# Shaping a minibinder for a DUF5615 family PIN-like protein

A tryptophan, set in a loop between a strand and an arginine-rich helix, marks the binding site on the target, a DUF5615 family PIN-like protein from Pseudomonadota. The starting design is a 73-residue minibinder that faces this site mainly through helices 1 and 3. All structures here are computed, so every effect on binding is a prediction rather than a measurement.

Target sequence: MRLMCDEMLGGLARWLRAAGHDTALAQAGEPDHALIERCRSEERVLVSRDGDLVREARDSVTALLLGGGDMDQHAATLTQALGLDWTYAPFTRCMIDNTPLHPAEPEAVACIPPRARSLPGPFLMCPTCSRVFWPGSHVRRMQQRLQRWASLATEPARAPPPSPC

Starting binder sequence: QQEVEFDEEAFAILVEEAREIGIPDSLIDEKFARRVMRIGAKMPEFRGMKPSEYVDDVFWELISSGELPAALQ

Co-folded model of the target and the binder:
């Protein structure tokens, strides 16, 4: 799924990217009309806490208003409103900048801590920020949380799952 | 300015992650843990989160960017 998060939702954008979704983050000071046009032209669902922005955007794009709450509540809202798959393609995108991850070059792997190199892999890197993603305990904790969010999608819904378009 | 309370769960997470990558336990003390918690508390993307929910991500960012002090490697 392709998404746009408003500038206040950087934490949610990191999780959406961790789940493998192409997620842009709005620039500070971006005018509402320009942001909405980017969402339209890039075919992105707008996610925002700004009610006025969402109301204006709904004439042109799919837009979701997030209320207050913690990250678990935001994840549940996205699942219920958009059918978002939190286990779509985990750890295939850089959480920092949205760039698709590639296999880490041997030179990059040589620069990570020695014991991290002995993990079973895979070792991935972001070609934009050069960070290496090794399959350590932080990746395992994040995967568990993504799986918990995905399992909450099985709550009894009255309506059948929505058809693709 | 938010003062970060020491979070024992977050400290345990950092110890586990540091051990996994070979950092000696003597380098992972309360002062280091408070520094990681404080860094994360200032990051907008972790707003409203407890330290136990973000310290592993902050620690990974610091290690993978090369920003940790050499004494912690």
């Amino acid at each position: 799924m392709r998404l746009m998060c408003d500038e206040m939702l950087g934490g949610l954008a990191r999780w959406l990217r961790a789940a493998g979704h192409d997620t842009a983050l709005a620039q500070a000071g971006e005018p509402d009309h320009a942001l909405i046009e980017r969402c339209r032209s890039e075919e992105r669902v707008l996610v925002s806490r700004d009610g006025d922005l969402v109301r204006e955007a709904r004439d042109s794009v799919t837009a979701l208003l997030l209320g207050g709450g913690d990250m678990d509540q935001h994840a549940a809202t996205l699942t219920q409103a958009l059918g978002l798959d939190w286990t779509y393609a985990p750890f295939t995108r850089c959480m920092i900048d949205n760039t698709p991850l590639h296999p880490a070059e041997p030179e990059a792997v040589a620069c990570i801590p020695p014991r991290a190199r002995s993990l079973p892999g895979p070792f991935l890197m972001c070609p934009t920020c050069s960070r290496v993603f090794w399959p350590g305990s932080h990746v395992r904790r994040m995967q568990q949380r993504l799986q918990r969010w995905a399992s909450l999608a099985t709550e009894p819904a009255r309506a059948p799952p929505p058809s693709p378009c | 300015q938010q003062e970060v309370e020491f979070d024992e769960e977050a400290f345990a997470i950092l110890v586990e992650e540091a051990r996994e990558i070979g950092i000696p336990d003597s380098l992972i003390d309360e002062k280091f843990a408070r520094r990681v918690m404080r860094i994360g508390a200032k990051m907008p993307e972790f707003r409203g989160m407890k330290p136990s929910e973000y310290v592993d991500d902050v620690f990974w960012e610091l290690i993978s960017s090369g920003e940790l002090p050499a004494a912690l490697q």

## Design 1: I21D/W60A/E61I/S65L

The binder carrying I21D/W60A/E61I/S65L ranks lower than the start. Originally, binder Trp60 lies against target Met95, Ile96, Arg131, Phe133, Trp134 and His138, and hydrogen-bonds to the Val132 backbone. Binder Ile21 meets a nonpolar patch, Glu61 pairs with target Arg14, and Ser65 is peripheral. The variant cannot be placed reliably. Losing the large indole ring is a plausible cause, but no swap is isolated.

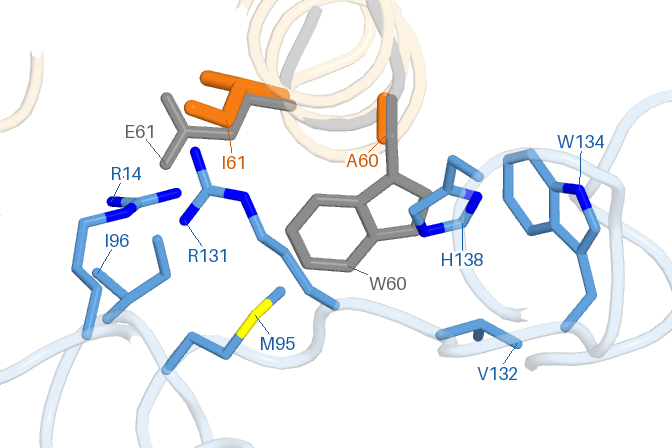
W60A and E61I, laid onto the earlier pose near target Arg14, Ile96 and Trp134, with old side chains gray, new ones orange and target residues blue. These views use one predicted model apiece and draw its polar contacts as dashes; a bond that most other predictions lack is treated as absent in the text.

## Design 2: D56N

D56N also ranks below the start. Binder Asp56, on helix 3, rests against target His138 and forms a salt bridge with target Arg141. Asparagine keeps the shape but drops the charge, suggesting that the charge matters, although no dependable pose confirms this.

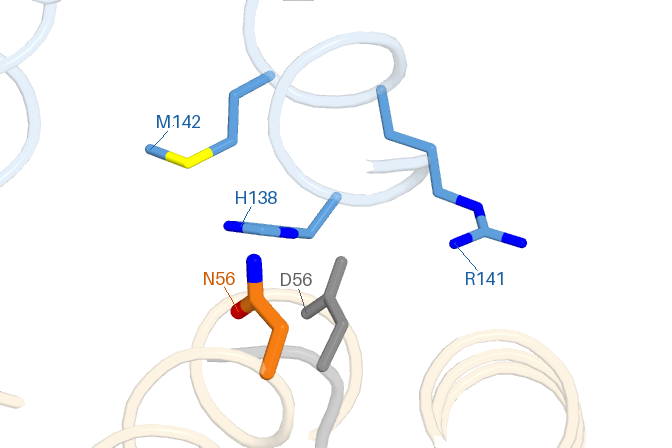
D56N beside target His138, Arg141 and Met142.

## Design 3: R19M

With R19M, the design ranks lower. Binder Arg19, on helix 1, only grazes target Arg115, and the variant's placement is uncertain. The contacts do not explain the drop.

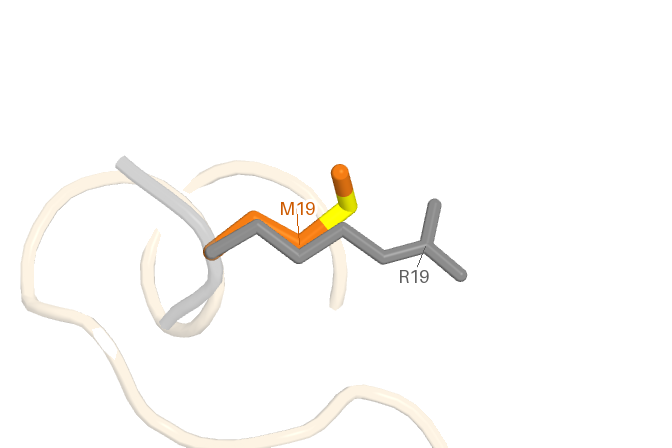
R19M, with no target residue near enough to draw.

## Design 4: I13A/E20R/E53Y/I63L

The combination I13A/E20R/E53Y/I63L ranks lower than the start. Binder Glu20 normally hydrogen-bonds to target Ser137 and pairs with target Arg140, so an arginine here may turn attraction into repulsion. The other swaps alter side chains at target Arg141, Arg145, Pro113 and Trp134. With no trustworthy pose, the blame cannot be divided.

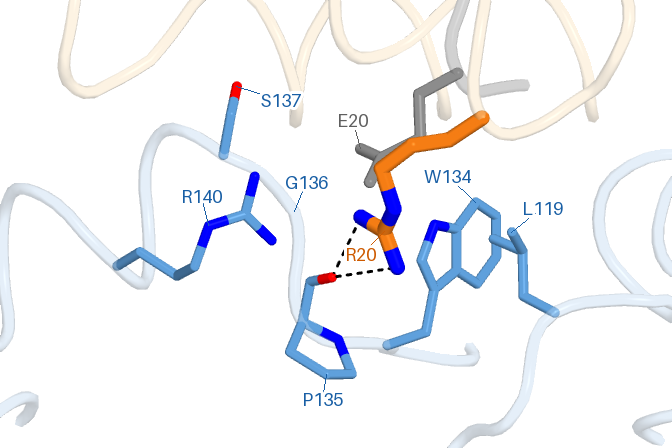
E20R near target Gly136, Ser137 and Arg140.

## Design 5: I21E

I21E lowers the ranking. Binder Ile21, at the end of helix 1, nestles against target Pro113, Ala116 and Trp134. The glutamate variant finds no clear binding mode, perhaps because a carboxylate gives up water there without gaining a partner.

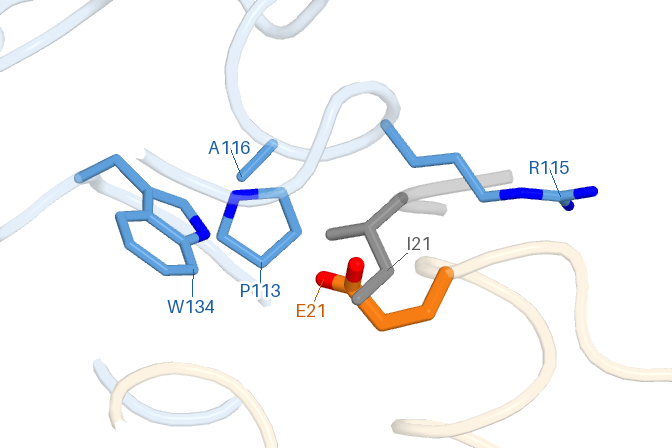
I21E among target Pro113, Arg115, Ala116 and Trp134.

## Design 6: D57W

D57W ranks much higher and becomes the best design so far. Binder Asp57, on helix 3, hardly reaches target Arg14 and Met95, whereas tryptophan settles against target Phe91, Met95, His138 and Met142. The broad ring probably buries a largely nonpolar surface that aspartate leaves uncovered. Binder Glu17 also gains a hydrogen bond to target His138.

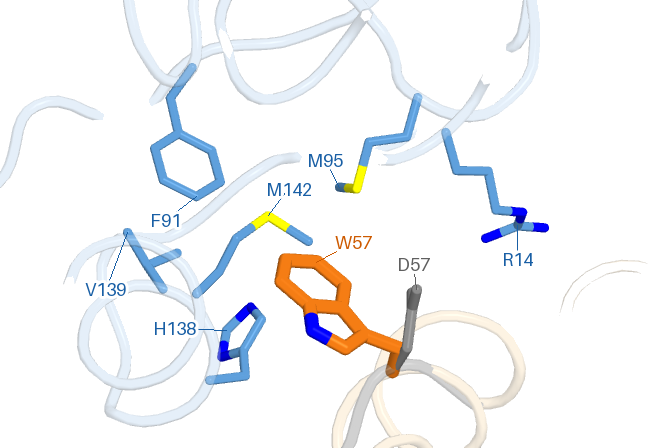
D57W with target Phe91, Met95, His138 and Met142.

## Design 7: E20Y

Adding E20Y gives a design that ranks lower than D57W alone. Binder Glu20 hydrogen-bonds to both the backbone and side chain of target Ser137, while tyrosine keeps only a contact with target Leu119. Binder Glu16 and Glu17 lose polar links too, despite new backbone bonds at binder Ile21. A carboxylate likely suits the start of this target helix, where backbone NH groups need acceptors.

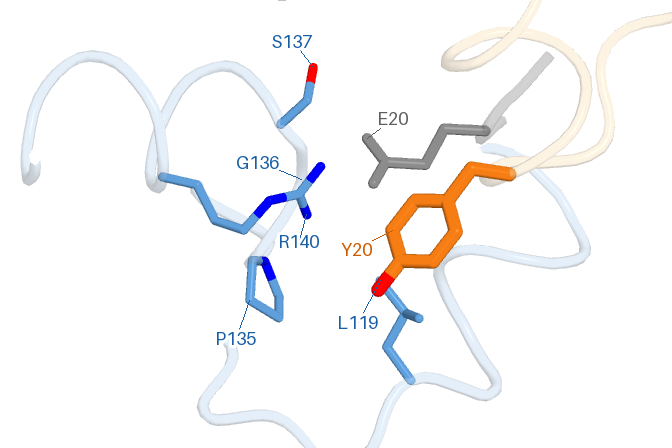
E20Y near target Leu119, Ser137 and Arg140.

## Design 8: E16M/M49A/E53Q/I63Q

E16M/M49A/E53Q/I63Q ranks far below the best design so far. It removes the charges through which binder Glu16 and Glu53 pair with target Arg141 and Arg145, respectively, and puts a polar amide where binder Ile63 meets target Pro113 and Trp134. Binder Met49 has little contact to lose. No reliable complex emerges, and several losses may add up.

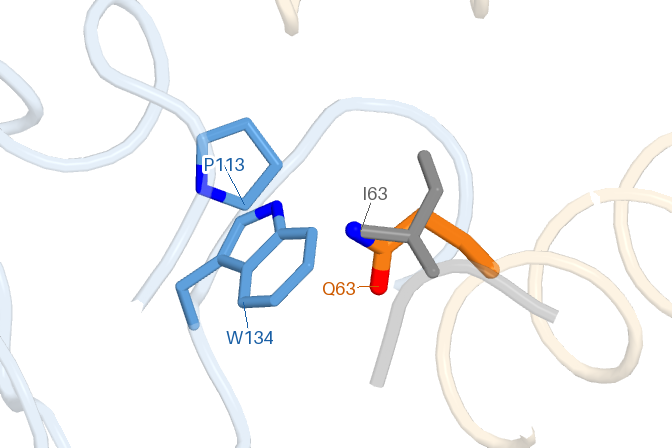
I63Q beside target Pro113 and Trp134.

## Design 9: S64Q

With S64Q the design ranks much higher, and the swap is carried forward alongside D57W. Binder Ser64, on helix 3, hydrogen-bonds to target Arg131. Glutamine still lies along that arginine but bonds to the backbone of target Val132 instead, so its longer reach toward the strand may explain the gain. Binder Trp57 also picks up target Phe133, while binder Glu17 and Trp60 shed some contacts.

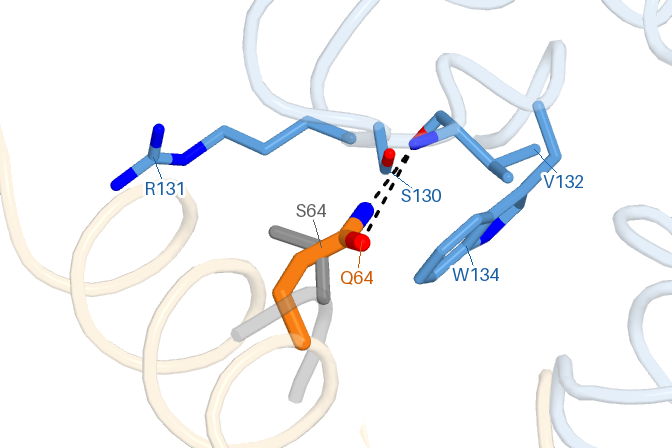
S64Q next to target Arg131, Val132 and Trp134.

## Design 10: W57F/W60N/I63V/Q64N

W57F/W60N/I63V/Q64N ranks much lower than the best design so far. Binder Phe57 touches target Arg14 and Ile96 rather than the surface around Phe91 and Met142, and binder Asn60 only skims the target. Binder Val63 and Asn64 keep their predecessors' contacts, which points toward the lost tryptophans without separating their roles.

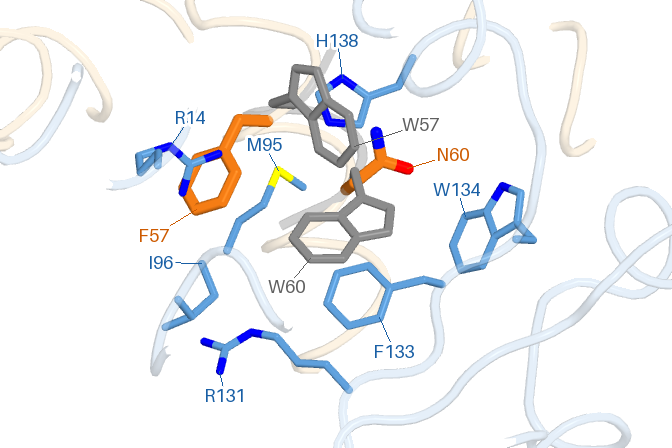
W57F and W60N near target Arg14, Ile96, Trp134 and His138.

## Design 11: I21V

I21V ranks about level with the best design so far and is not kept. Binder Ile21 now touches only target Pro113, as does valine, so the smaller branched side chain seems sufficient.

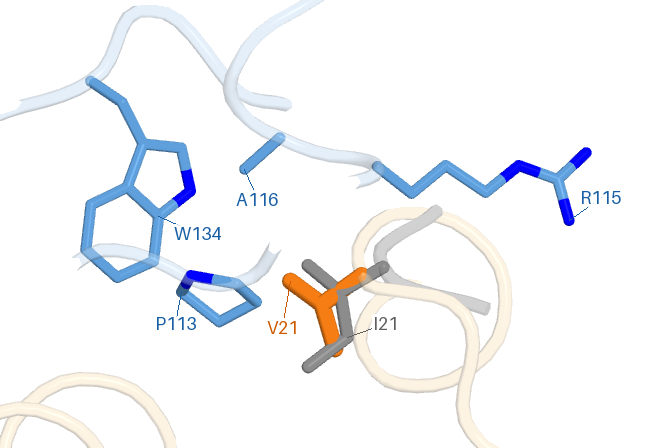
I21V with target Pro113, Ala116 and Trp134.

## Design 12: E61K

E61K sends the ranking much lower. In the best design so far, binder Glu61 on helix 3 forms a salt bridge with target Arg131. Lysine touches target Ile96 but brings a positive charge near that arginine. The likely repulsion appears to outweigh new hydrogen bonds from binder Arg47.

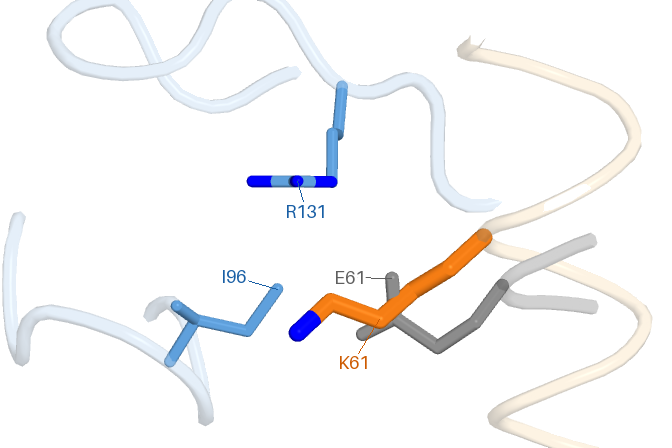
E61K beside target Ile96 and Arg131.

## Design 13: R19E

R19E leaves the ranking essentially unchanged and is not adopted here. At binder position 19, a glancing contact with target Arg115 becomes a backbone hydrogen bond, while target Arg140 trades binder Glu16 for Glu20 as its partner. An added bond need not bring a net gain.

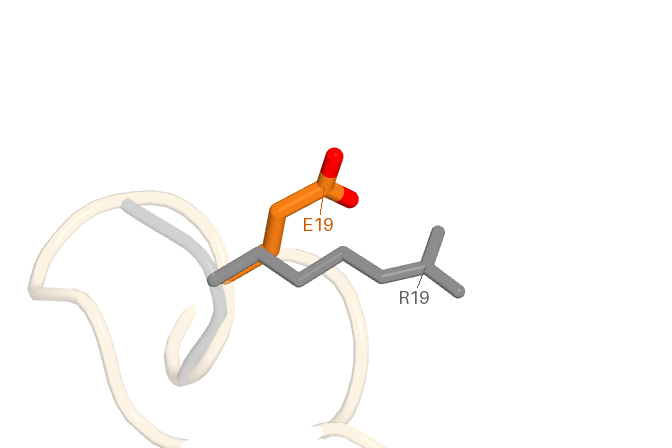
R19E, with no target residue within drawing distance.

## Design 14: G22W

The G22W design ranks far lower. In the binder loop after helix 1, both glycine and tryptophan merely brush target Arg115, so contacts offer no explanation. The loop may need a backbone shape that glycine adopts more easily.

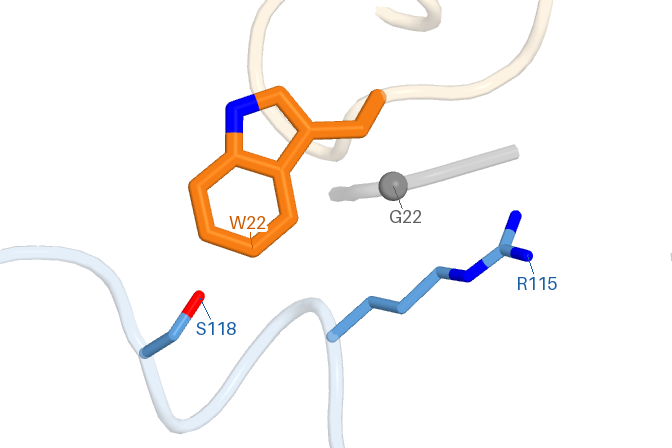
G22W near target Arg115 and Ser118.

## Design 15: E16D/E17N/M49H/E61Q

E16D/E17N/M49H/E61Q ranks much lower as well. Binder Asp16 holds target Arg141 but loses Arg140, and binder Asn17 replaces a salt bridge to Arg141 with a hydrogen bond. Binder Gln61 gives up the pairing with target Arg131, while binder His49 scarcely meets target Met71. Binder Glu53 and Trp57 lose contacts too. Weakened charge pairing is a reasonable reading, though no single swap can be blamed.

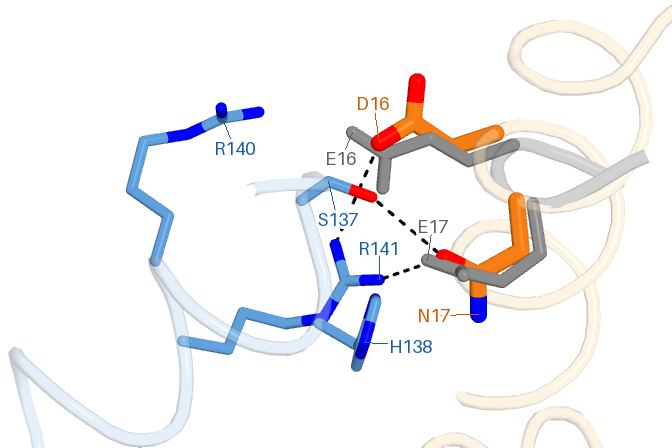
E17N and E16D near target Ser137, Arg140 and Arg141.

## Design 16: R19E/I21V/M49E/Q64M

R19E/I21V/M49E/Q64M ranks higher, and all four swaps are kept. Binder loop residue 49, previously without a steady contact, now forms a salt bridge with target Arg145. Binder Met64 exchanges glutamine's hydrogen bond for broader packing over target Arg131, Val132 and Trp134. Binder Glu19 again makes a backbone hydrogen bond with target Arg115, and binder Val21 touches target Pro113 and Trp134. Since R19E and I21V are each neutral alone, M49E and Q64M are the likelier contributors, but neither is tested separately.

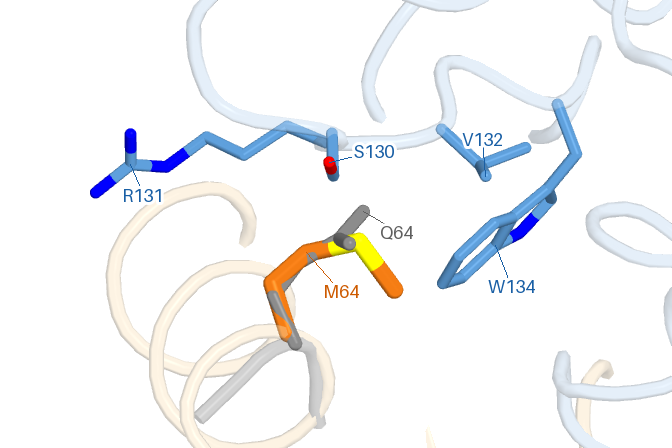
Q64M against target Arg131, Val132 and Trp134.

## What the target wants from a binder

Design 16 is the best overall. It differs from the start by R19E/I21V/M49E/D57W/S64M, ranks far above it, and has a confidently predicted interface.

Final binder sequence: QQEVEFDEEAFAILVEEAEEVGIPDSLIDEKFARRVMRIGAKMPEFRGEKPSEYVDWVFWELIMSGELPAALQ

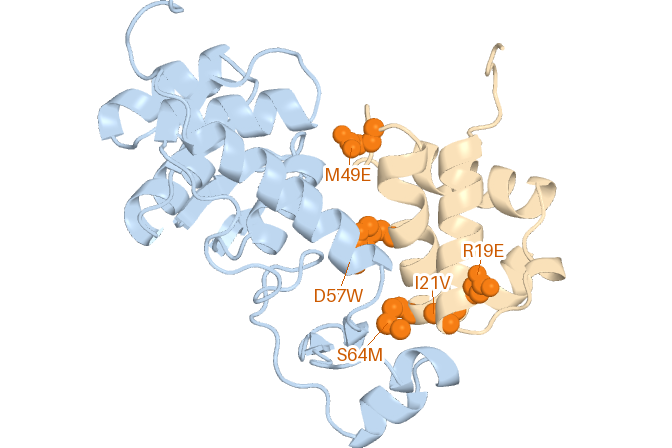
The final complex, with the target pale blue, the binder pale orange and side chains that differ from the start as orange spheres.

The predictions favor a core of large aromatic side chains on binder helix 3. Binder Trp57 covers the surface around target Phe91, Met95 and Met142, while binder Trp60, changed only alongside other swaps, lies along the neighboring strand. Beside them, binder positions 21 and 63 suit branched nonpolar residues facing target Pro113 and Trp134. Position 64 suits a longer side chain, glutamine or methionine, that reaches target Val132.

Around this core, the models favor acids opposite the target's arginines. Binder Glu16, Glu17 and Asp56 meet target Arg141, binder Glu20 meets target Ser137 and Arg140, binder Glu49 and Glu53 meet target Arg145, and binder Glu61 meets target Arg131. The predictions argue against neutralizing or reversing these charges, shrinking the tryptophan pair, placing an acid at binder position 21, or replacing binder Gly22 with a bulky ring.